# Designing a minibinder for an Acidobacteriota DinB-like domain-containing protein

Target sequence: MSTNPANGELGGLLEELKAVADDAQRDFGSLSAAQLNWKPSAEQWSVGQCFEHLIKTNRALFPTLEAAARGERRSGLWERVSPLSGFFGRLVLRSLASKRKFPAPSALKPSTSGVDAGVIEQFVGHQGELTGLVRANEGTDLKGTIITSAISPFVTYSMLDACRITIAHERRHFAQARRVTETEGFPNS

Starting binder: MTEAEQRARDRRIAKVLLRIELRKIREAKERGEKPPEKNYPKVGMFAKIADGNDDAVLELINEYF

This is the structural model for those sequences.
Amino acid sequence: MSTNPANGELGGLLEELKAVADDAQRDFGSLSAAQLNWKPSAEQWSVGQCFEHLIKTNRALFPTLEAAARGERRSGLWERVSPLSGFFGRLVLRSLASKRKFPAPSALKPSTSGVDAGVIEQFVGHQGELTGLVRANEGTDLKGTIITSAISPFVTYSMLDACRITIAHERRHFAQARRVTETEGFPNS
Amino acid sequence: MTEAEQRARDRRIAKVLLRIELRKIREAKERGEKPPEKNYPKVGMFAKIADGNDDAVLELINEYF
């Protein structure tokens, strides 16, 4: 048995990650290129941009998940000594649950050009990769392994919180994408 | 630990970290040196955590980190 007893939440995380992929396909998988690229205003993202942003954000975590699964991860100094990782994990989770808007970091913003018509299918495949990497970490101490967020080199939290944040972040942008499809002027085809 | 106790602990920790960063800045100035520029965003961040102002911490993260 390679499962770490401290990872009692792993099964629930894996189920939710799969549910996110299923929901993406069900709710957005039949949208046309025109629908995927329609913007409510110049300042608001299209459905396609929401999913492109999610892929970019989640991929920033992949090297960390891969290295940890292989037992090859080296902690940085701040990750080892920071007394605020619990605070940052709670802060980011609460922020994602709120209606308050915070801009994405420049490196994680979606492209300004048209998003690929296959972006939902790409997201579903991407979510499968992410779910596989999380499963590969069943032997990792998710609570005790502290990592650095893609948001900022100062923001650290546990790998367990990183998984929770990933799911909450996906759900936030699904709600955003759903509101785009419900906005007056959204094309029928 | 209650949420209130956890928040109080976080604020106490941030106060300690703030004093450390301010000391680094002061000691660099006493040596006639320019403090590292990244120390100033740390000072602002730790001060806002110490005040319990989570929204201001998030805004700082987006501006400087």
């Amino acid at each position: 048995m390679s499962t770490n007893p401290a990872n009692g939440e792993l099964g629930g995380l894996l189920e939710e990650l799969k549910a996110v992929a299923d929901d993406a396909q069900r709710d957005f998988g039949s949208l046309s290129a025109a629908q995927l690229n329609w913007k409510p205003s110049a300042e608001q993202w299209s459905v396609g941009q929401c999913f492109e942003h999610l892929i970019k954000t989640n991929r920033a975590l992949f090297p960390t998940l891969e290295a940890a699964a292989r037992g090859e991860r080296r902690s940085g100094l701040w990750e080892r000594v920071s007394p605020l990782s619990g605070f940052f994990g709670r802060l980011v989770l609460r922020s994602l649950a709120s209606k308050r808007k915070f801009p994405a970091p420049s490196a994680l913003k979606p492209s300004t050009s048209g998003v690929d018509a296959g972006v939902i299918e790409q997201f579903v495949g991407h979510q499968g990769e992410l779910t596989g990497l999380v499963r590969a970490n069943e032997g990792t101490d998710l609570k005790g392994t502290i990592i650095t967020s893609a948001i900022s080199p100062f923001v650290t939290y546990s790998m367990l919180d990183a998984c929770r944040i990933t799911i909450a972040h996906e759900r936030r942008h699904f709600a955003q994408a759903r509101r785009v499809t419900e906005t007056e002027g959204f094309p029928n085809s | 630990m209650t949420e209130a106790e956890q928040r109080a602990r976080d604020r106490r920790i941030a106060k300690v970290l703030l004093r450390i960063e301010l000391r680094k800045i002061r000691e660099a100035k006493e040596r006639g040196e320019k403090p590292p520029e990244k120390n100033y965003p740390k000072v602002g961040m730790f001060a806002k955590i110490a005040d319990g102002n989570d929204d201001a911490v998030l805004e700082l993260i987006n501006e400087y980190f």

All structures here are models, and every effect on binding is predicted from them rather than measured.

## Helix 3 and the binder's tail

Problem: What do Asp55Asn and Glu59Asp, both in helix 3, do to the starting binder?

Solution: Computed binding goes down sharply. Both original acids form salt bridges with target Arg100. Asparagine removes one charge and aspartate shortens the other's reach, which may weaken that pairing, but the mutant has no reliable placement to inspect. The starting binder remains the current lead.

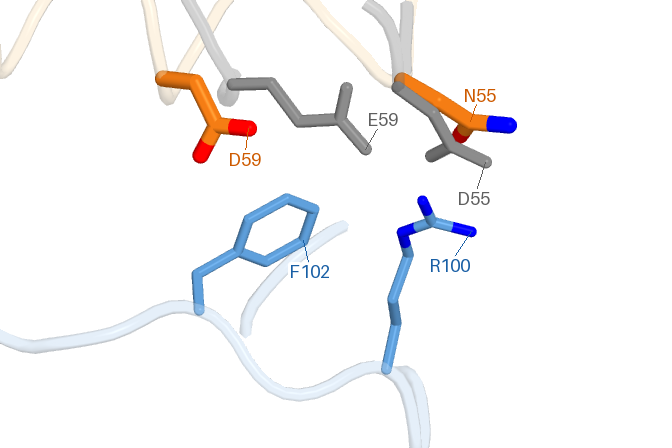
Asp55Asn and Glu59Asp overlaid on the earlier pose near target Arg100 and Phe102, with old side chains gray, new ones orange and target residues blue. The close-ups each come from a single predicted structure, whose polar contacts are dashed; the discussion ignores those that don't recur across predictions.

Problem: How does Val57Ile in helix 3 fare alongside Phe65Val in the tail?

Solution: Computed binding goes down. Binder Ile57 keeps target Leu91 and adds Phe87, but Val65 meets only target Ile151, where the ring covered Ser152, Pro153 and Phe154. Losing that broad aromatic surface may outweigh the gains.

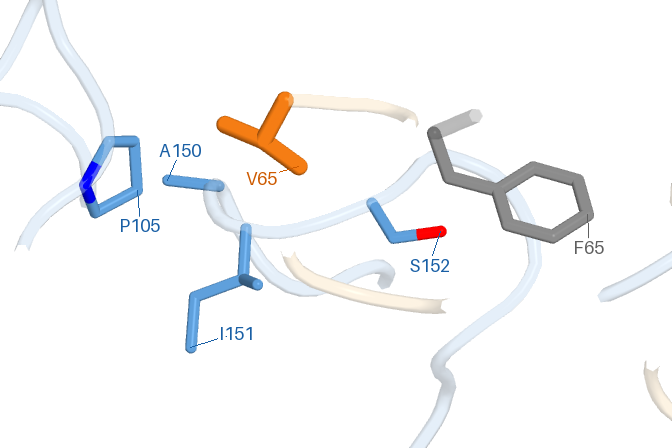
Phe65Val, with the old binder laid onto the new pose, near target Pro105, Ile151 and Ser152.

## Around target Leu84 and Phe154

Problem: What follows from Leu17Phe in helix 1 and Phe46Leu in helix 2?

Solution: The swap sends computed binding down. Both original side chains rest against target Leu84. Afterward, binder Phe17 retains only target Pro83, and binder Leu46 hardly reaches Leu84. The smaller side chain at 46 probably leaves this hydrophobic loop less well covered.

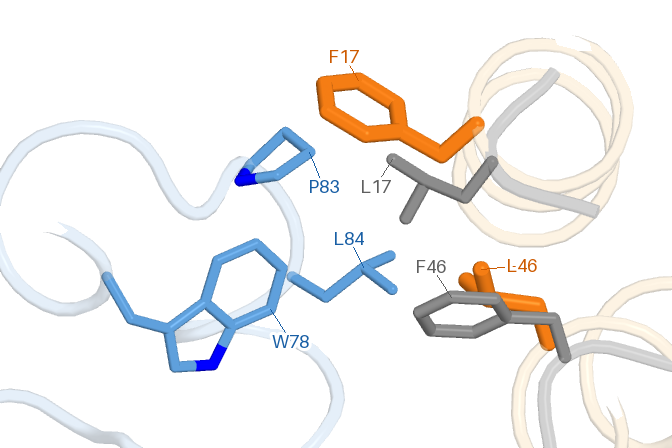
Leu17Phe and Phe46Leu beside target Trp78, Pro83 and Leu84.

Problem: What happens with Lys38Arg and Pro41Ile in helix 2, plus Glu59Pro in helix 3?

Solution: Computed binding goes up, and this mutant becomes the current lead. Binder positions 38 and 41, previously without steady partners, now both lie against target Phe154. Binder Pro59 trades the salt bridge to target Arg100 for contact with Phe102. Covering two aromatic rings plausibly repays the lost charge pair, though no single mutation can claim the credit.

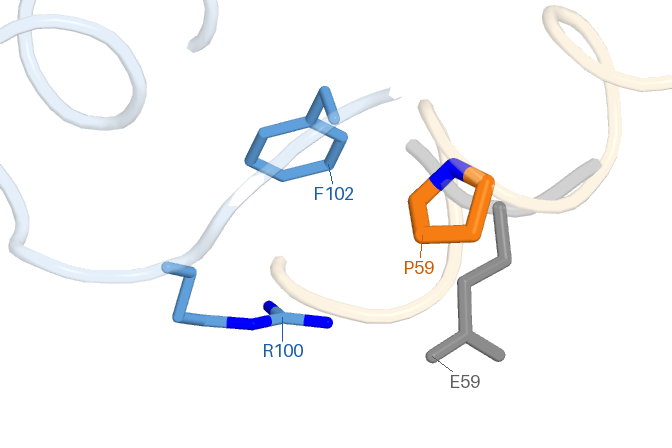
Glu59Pro beside target Arg100 and Phe102.

## The target loops bearing Phe102 and Ser152

Problem: How does the new lead respond to Ile61His in helix 3 and Phe65Ile in the tail?

Solution: Computed binding goes down steeply, and no dependable complex emerges. In the lead, binder Ile61 touches target Ser152, and binder Phe65 touches target Ile151. A polar histidine may suit this largely nonpolar area poorly, especially with the terminal ring gone.

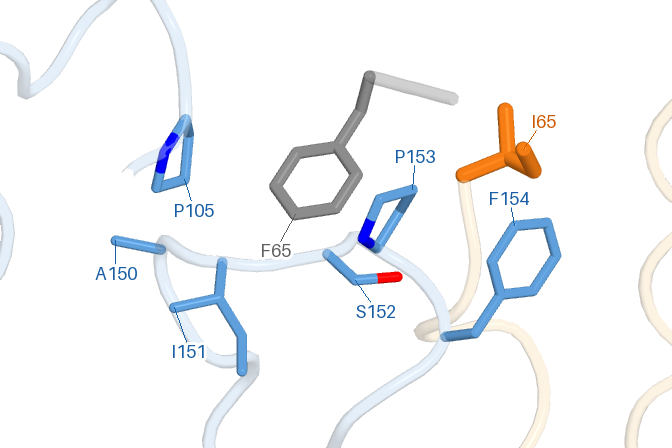
Phe65Ile overlaid on the earlier pose near target Pro105, Ile151 and Phe154.

Problem: What is the effect of Pro59Gly with Ile61Val, both in helix 3?

Solution: Computed binding falls. Lacking a side chain, binder Gly59 only grazes target Phe102, while position 61 shifts from target Ser152 to Val155. Binder Asp55 also loses its salt bridge to target Arg94. Glycine's flexibility and lost packing are likely costs, although the valine is not tested separately.

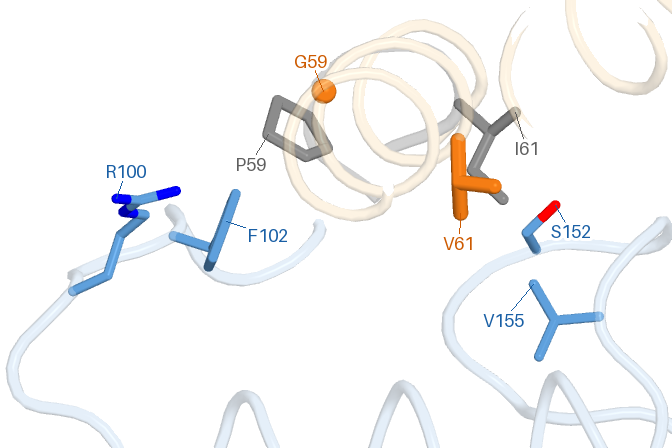
Ile61Val and Pro59Gly with target Arg100, Phe102, Ser152 and Val155.

Problem: What comes of Ile13Gln in helix 1 with Asp54Asn and Ile61Met in helix 3?

Solution: Together they bring computed binding down. Binder Gln13 keeps target Pro83 but loses Leu84, perhaps because an amide is a poor partner for leucine. Binder Asn54 still meets target Phe87, and position 61 exchanges target Ser152 for Val155.

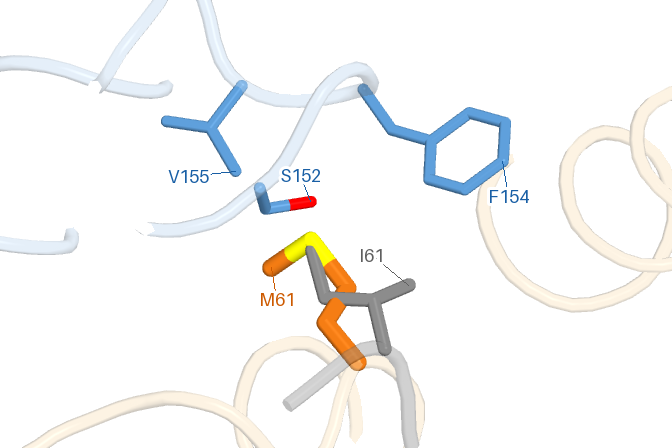
Ile61Met near target Ser152, Phe154 and Val155.

Problem: What if helix 3 takes two methionines, Val57Met and Ile61Met?

Solution: Computed binding goes far down. The lead's compact, branched residues touch target Leu91 and Ser152, respectively. Two longer, flexible chains might crowd this face of the helix, but the mutant cannot be placed with enough certainty to tell.

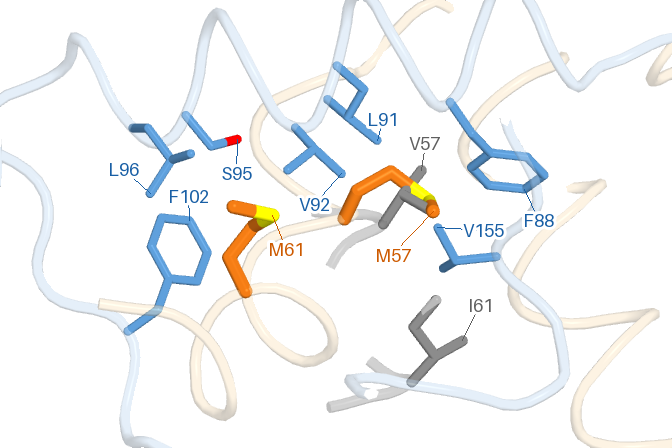
Ile61Met and Val57Met overlaid on the earlier pose near target Phe88, Leu91, Val92 and Val155.

Problem: How do Met45Tyr in helix 2 and Pro59Tyr in helix 3 compare with the current lead?

Solution: Computed binding stays about level, so neither is kept. Binder Tyr45 preserves contact with target Phe88 and Phe154, adds Val155 and hydrogen-bonds to Ser152. Binder Tyr59 still covers target Phe102. Losses elsewhere may cancel the gains: binder Arg38 leaves target Phe154, and binder Asp55 stops pairing with target Arg94.

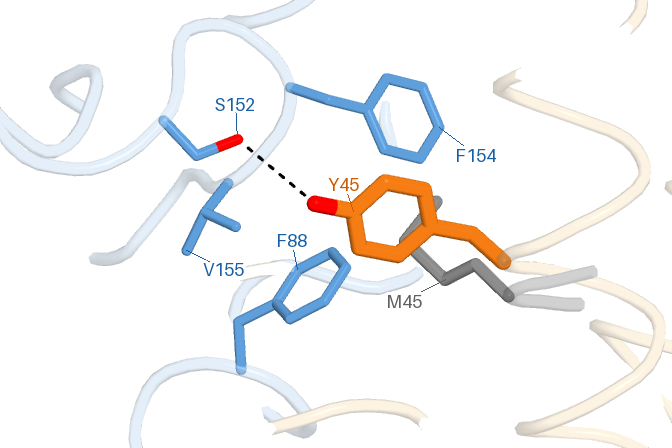
Met45Tyr among target Phe88, Ser152, Phe154 and Val155.

## The target's arginines and Pro83 loop

Problem: What results from Ile13Leu in helix 1, Asp55Glu in helix 3 and Asn62Asp in the tail?

Solution: Computed binding goes down. Binder Leu13 keeps target Pro83 and Leu84, so the polar changes look more responsible. Binder Asp55 pairs with target Arg94 and Arg100 and makes a backbone hydrogen bond with the latter, whereas Glu55 merely brushes Arg100. Binder Asp62 loses asparagine's hydrogen bond to the backbone of target Pro103, probably because a carboxylate cannot donate one.

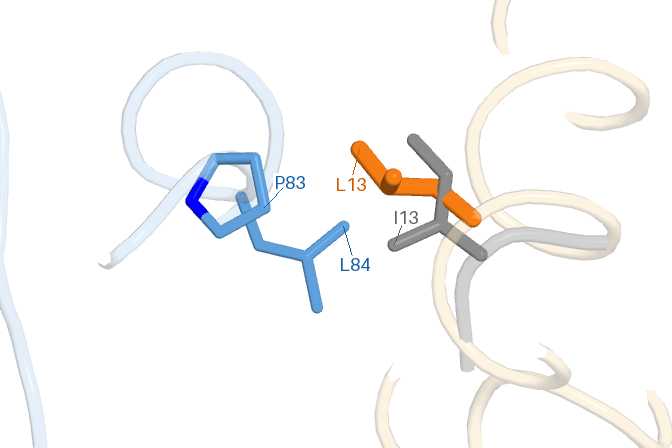
Ile13Leu beside target Pro83 and Leu84.

Problem: Where do Asp10Glu and Leu17Met in helix 1, with Leu58Val in helix 3, take the design?

Solution: They take computed binding down. Binder Glu10 keeps the salt bridge to target Arg90, but binder Met17 leaves target Pro83 and Leu84 for Trp78. Binder Val58 retains target Leu91 and Phe102 while trading Val92 for Ser95, suggesting that the shorter chain reaches less hydrophobic surface.

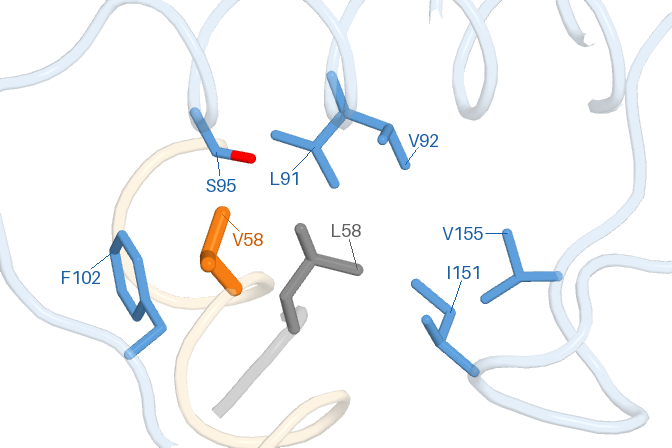
Leu58Val among target Leu91, Val92, Ser95 and Phe102.

Problem: What do Arg9Pro and Leu17Val do in helix 1?

Solution: Computed binding drops a long way, leaving no trustworthy pose. Binder Arg9 scarcely meets target Pro83, so proline's likelier harm is to the helix, where it removes a backbone hydrogen bond. Valine may also fall short of target Pro83 and Leu84, which the leucine reaches.

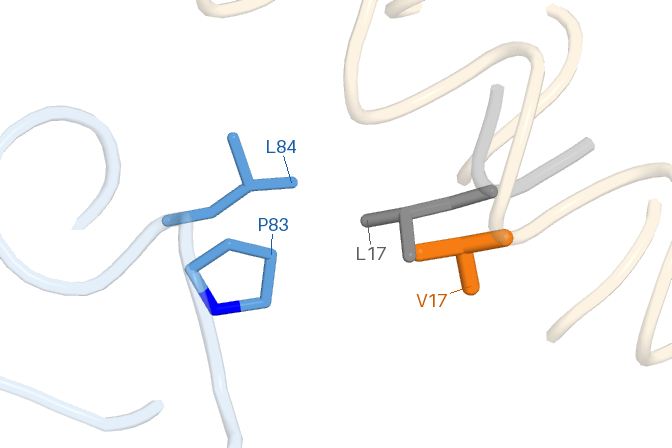
Leu17Val near target Pro83 and Leu84.

Problem: How does Ile41Leu in helix 2 fare with Asp55Glu in helix 3?

Solution: Computed binding goes down. Binder Leu41 still lies against target Phe154. Binder Glu55 holds target Arg100 this time, but again loses Arg94. Both mutants carrying this glutamate suggest that length matters here as well as charge.

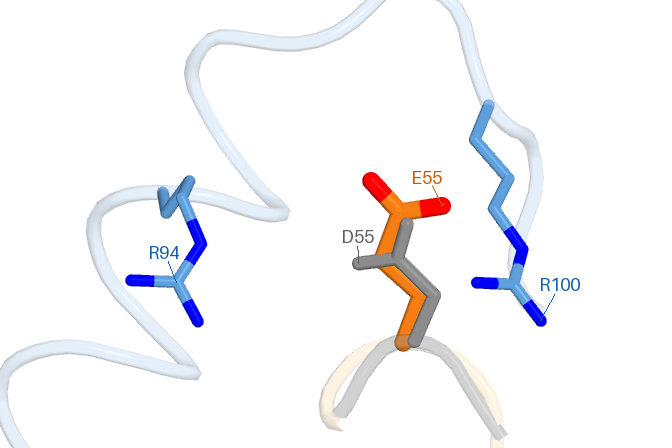
Asp55Glu with target Arg94 and Arg100.

## Around target Trp78 and Pro83

Problem: What happens when helix 1 takes Gln6Arg and Leu17Trp?

Solution: Computed binding goes up, making this mutant the current lead. Binder Arg6 stays against target Arg90 despite their like charges, and binder Trp17 keeps target Pro83 but loses Leu84. These contacts alone do not explain the gain. It may come from neighbors settling in: binder Asp10, Lys42 and Phe46 newly touch target Leu84, Trp78 and Pro83, respectively, although binder Ile13 and Met45 lose some packing.

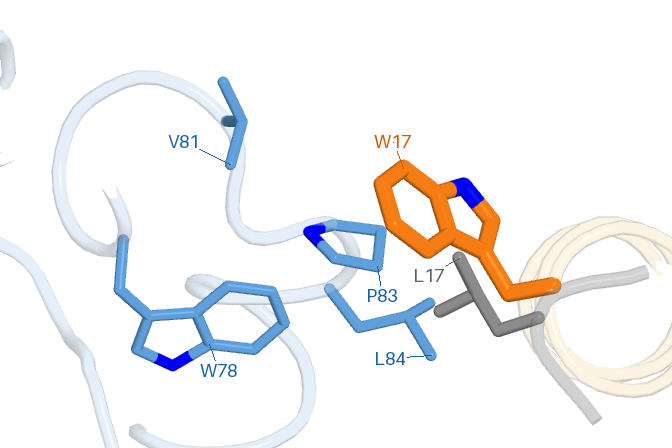
Leu17Trp beside target Trp78, Val81, Pro83 and Leu84.

Problem: What is the effect of Lys42Met in helix 2 with Ile61Val in helix 3?

Solution: The pair moves computed binding up, and both are kept. Binder Met42 touches target Trp78 and Phe154 as lysine did, and an uncharged chain may be easier to bury there. Binder Val61 keeps target Phe154, gives up Val155 and now meets Ser152 through a backbone hydrogen bond. Binder Trp17 also gains target Trp78. Since Ile61Val earlier appears in a losing mutant, its own contribution remains uncertain.

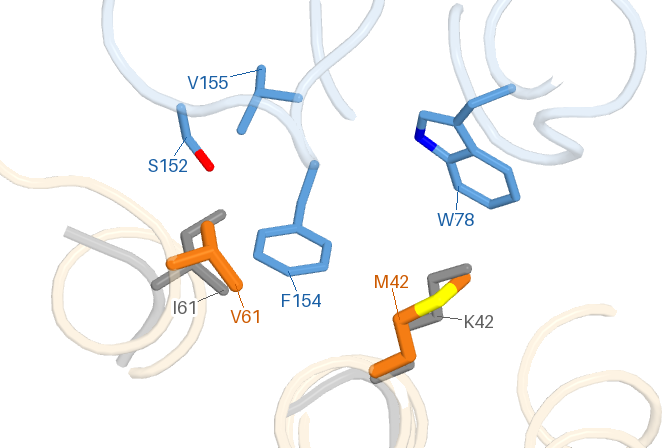
Ile61Val and Lys42Met with target Trp78, Ser152, Phe154 and Val155.

## The whole interface

The best design carries Gln6Arg, Leu17Trp, Lys38Arg, Pro41Ile, Lys42Met, Glu59Pro and Ile61Val. Its computed binding is far above the starting binder's, and its interface is modeled with confidence.

Final binder: MTEAERRARDRRIAKVWLRIELRKIREAKERGEKPPERNYIMVGMFAKIADGNDDAVLPLVNEYF

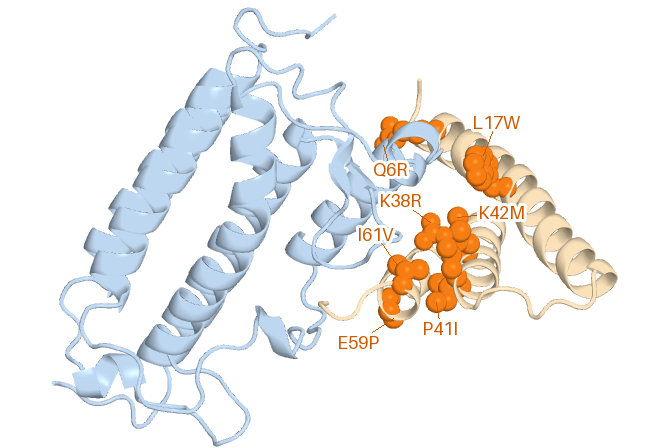
The final complex, with the target pale blue, the binder pale orange and side chains that differ from the start as orange spheres.

The predictions favor broad hydrophobic coverage. Binder Ile13, Trp17, Phe46 and Ile49 cover the target from Trp78 to Phe87, while binder Arg38, Ile41 and Met42 gather around target Phe154. Binder Met45 meets target Phe88, and binder Val57 and Leu58 sit on target Leu91. The models also favor a ring, proline or tyrosine, at binder position 59 against target Phe102, a compact branched residue at 61 and phenylalanine at 65. Among polar residues, they favor an acid at binder position 10 for target Arg90, aspartate at 55 for target Arg94 and Arg100, and asparagine at 62.

The predictions argue against proline within helix 1, glycine at 59, a polar residue at 13, methionine or histidine at 61, smaller side chains at 46, 58 or 65, and lengthening or neutralizing binder Asp55. Each of these comes paired with other mutations, so every warning is an inference.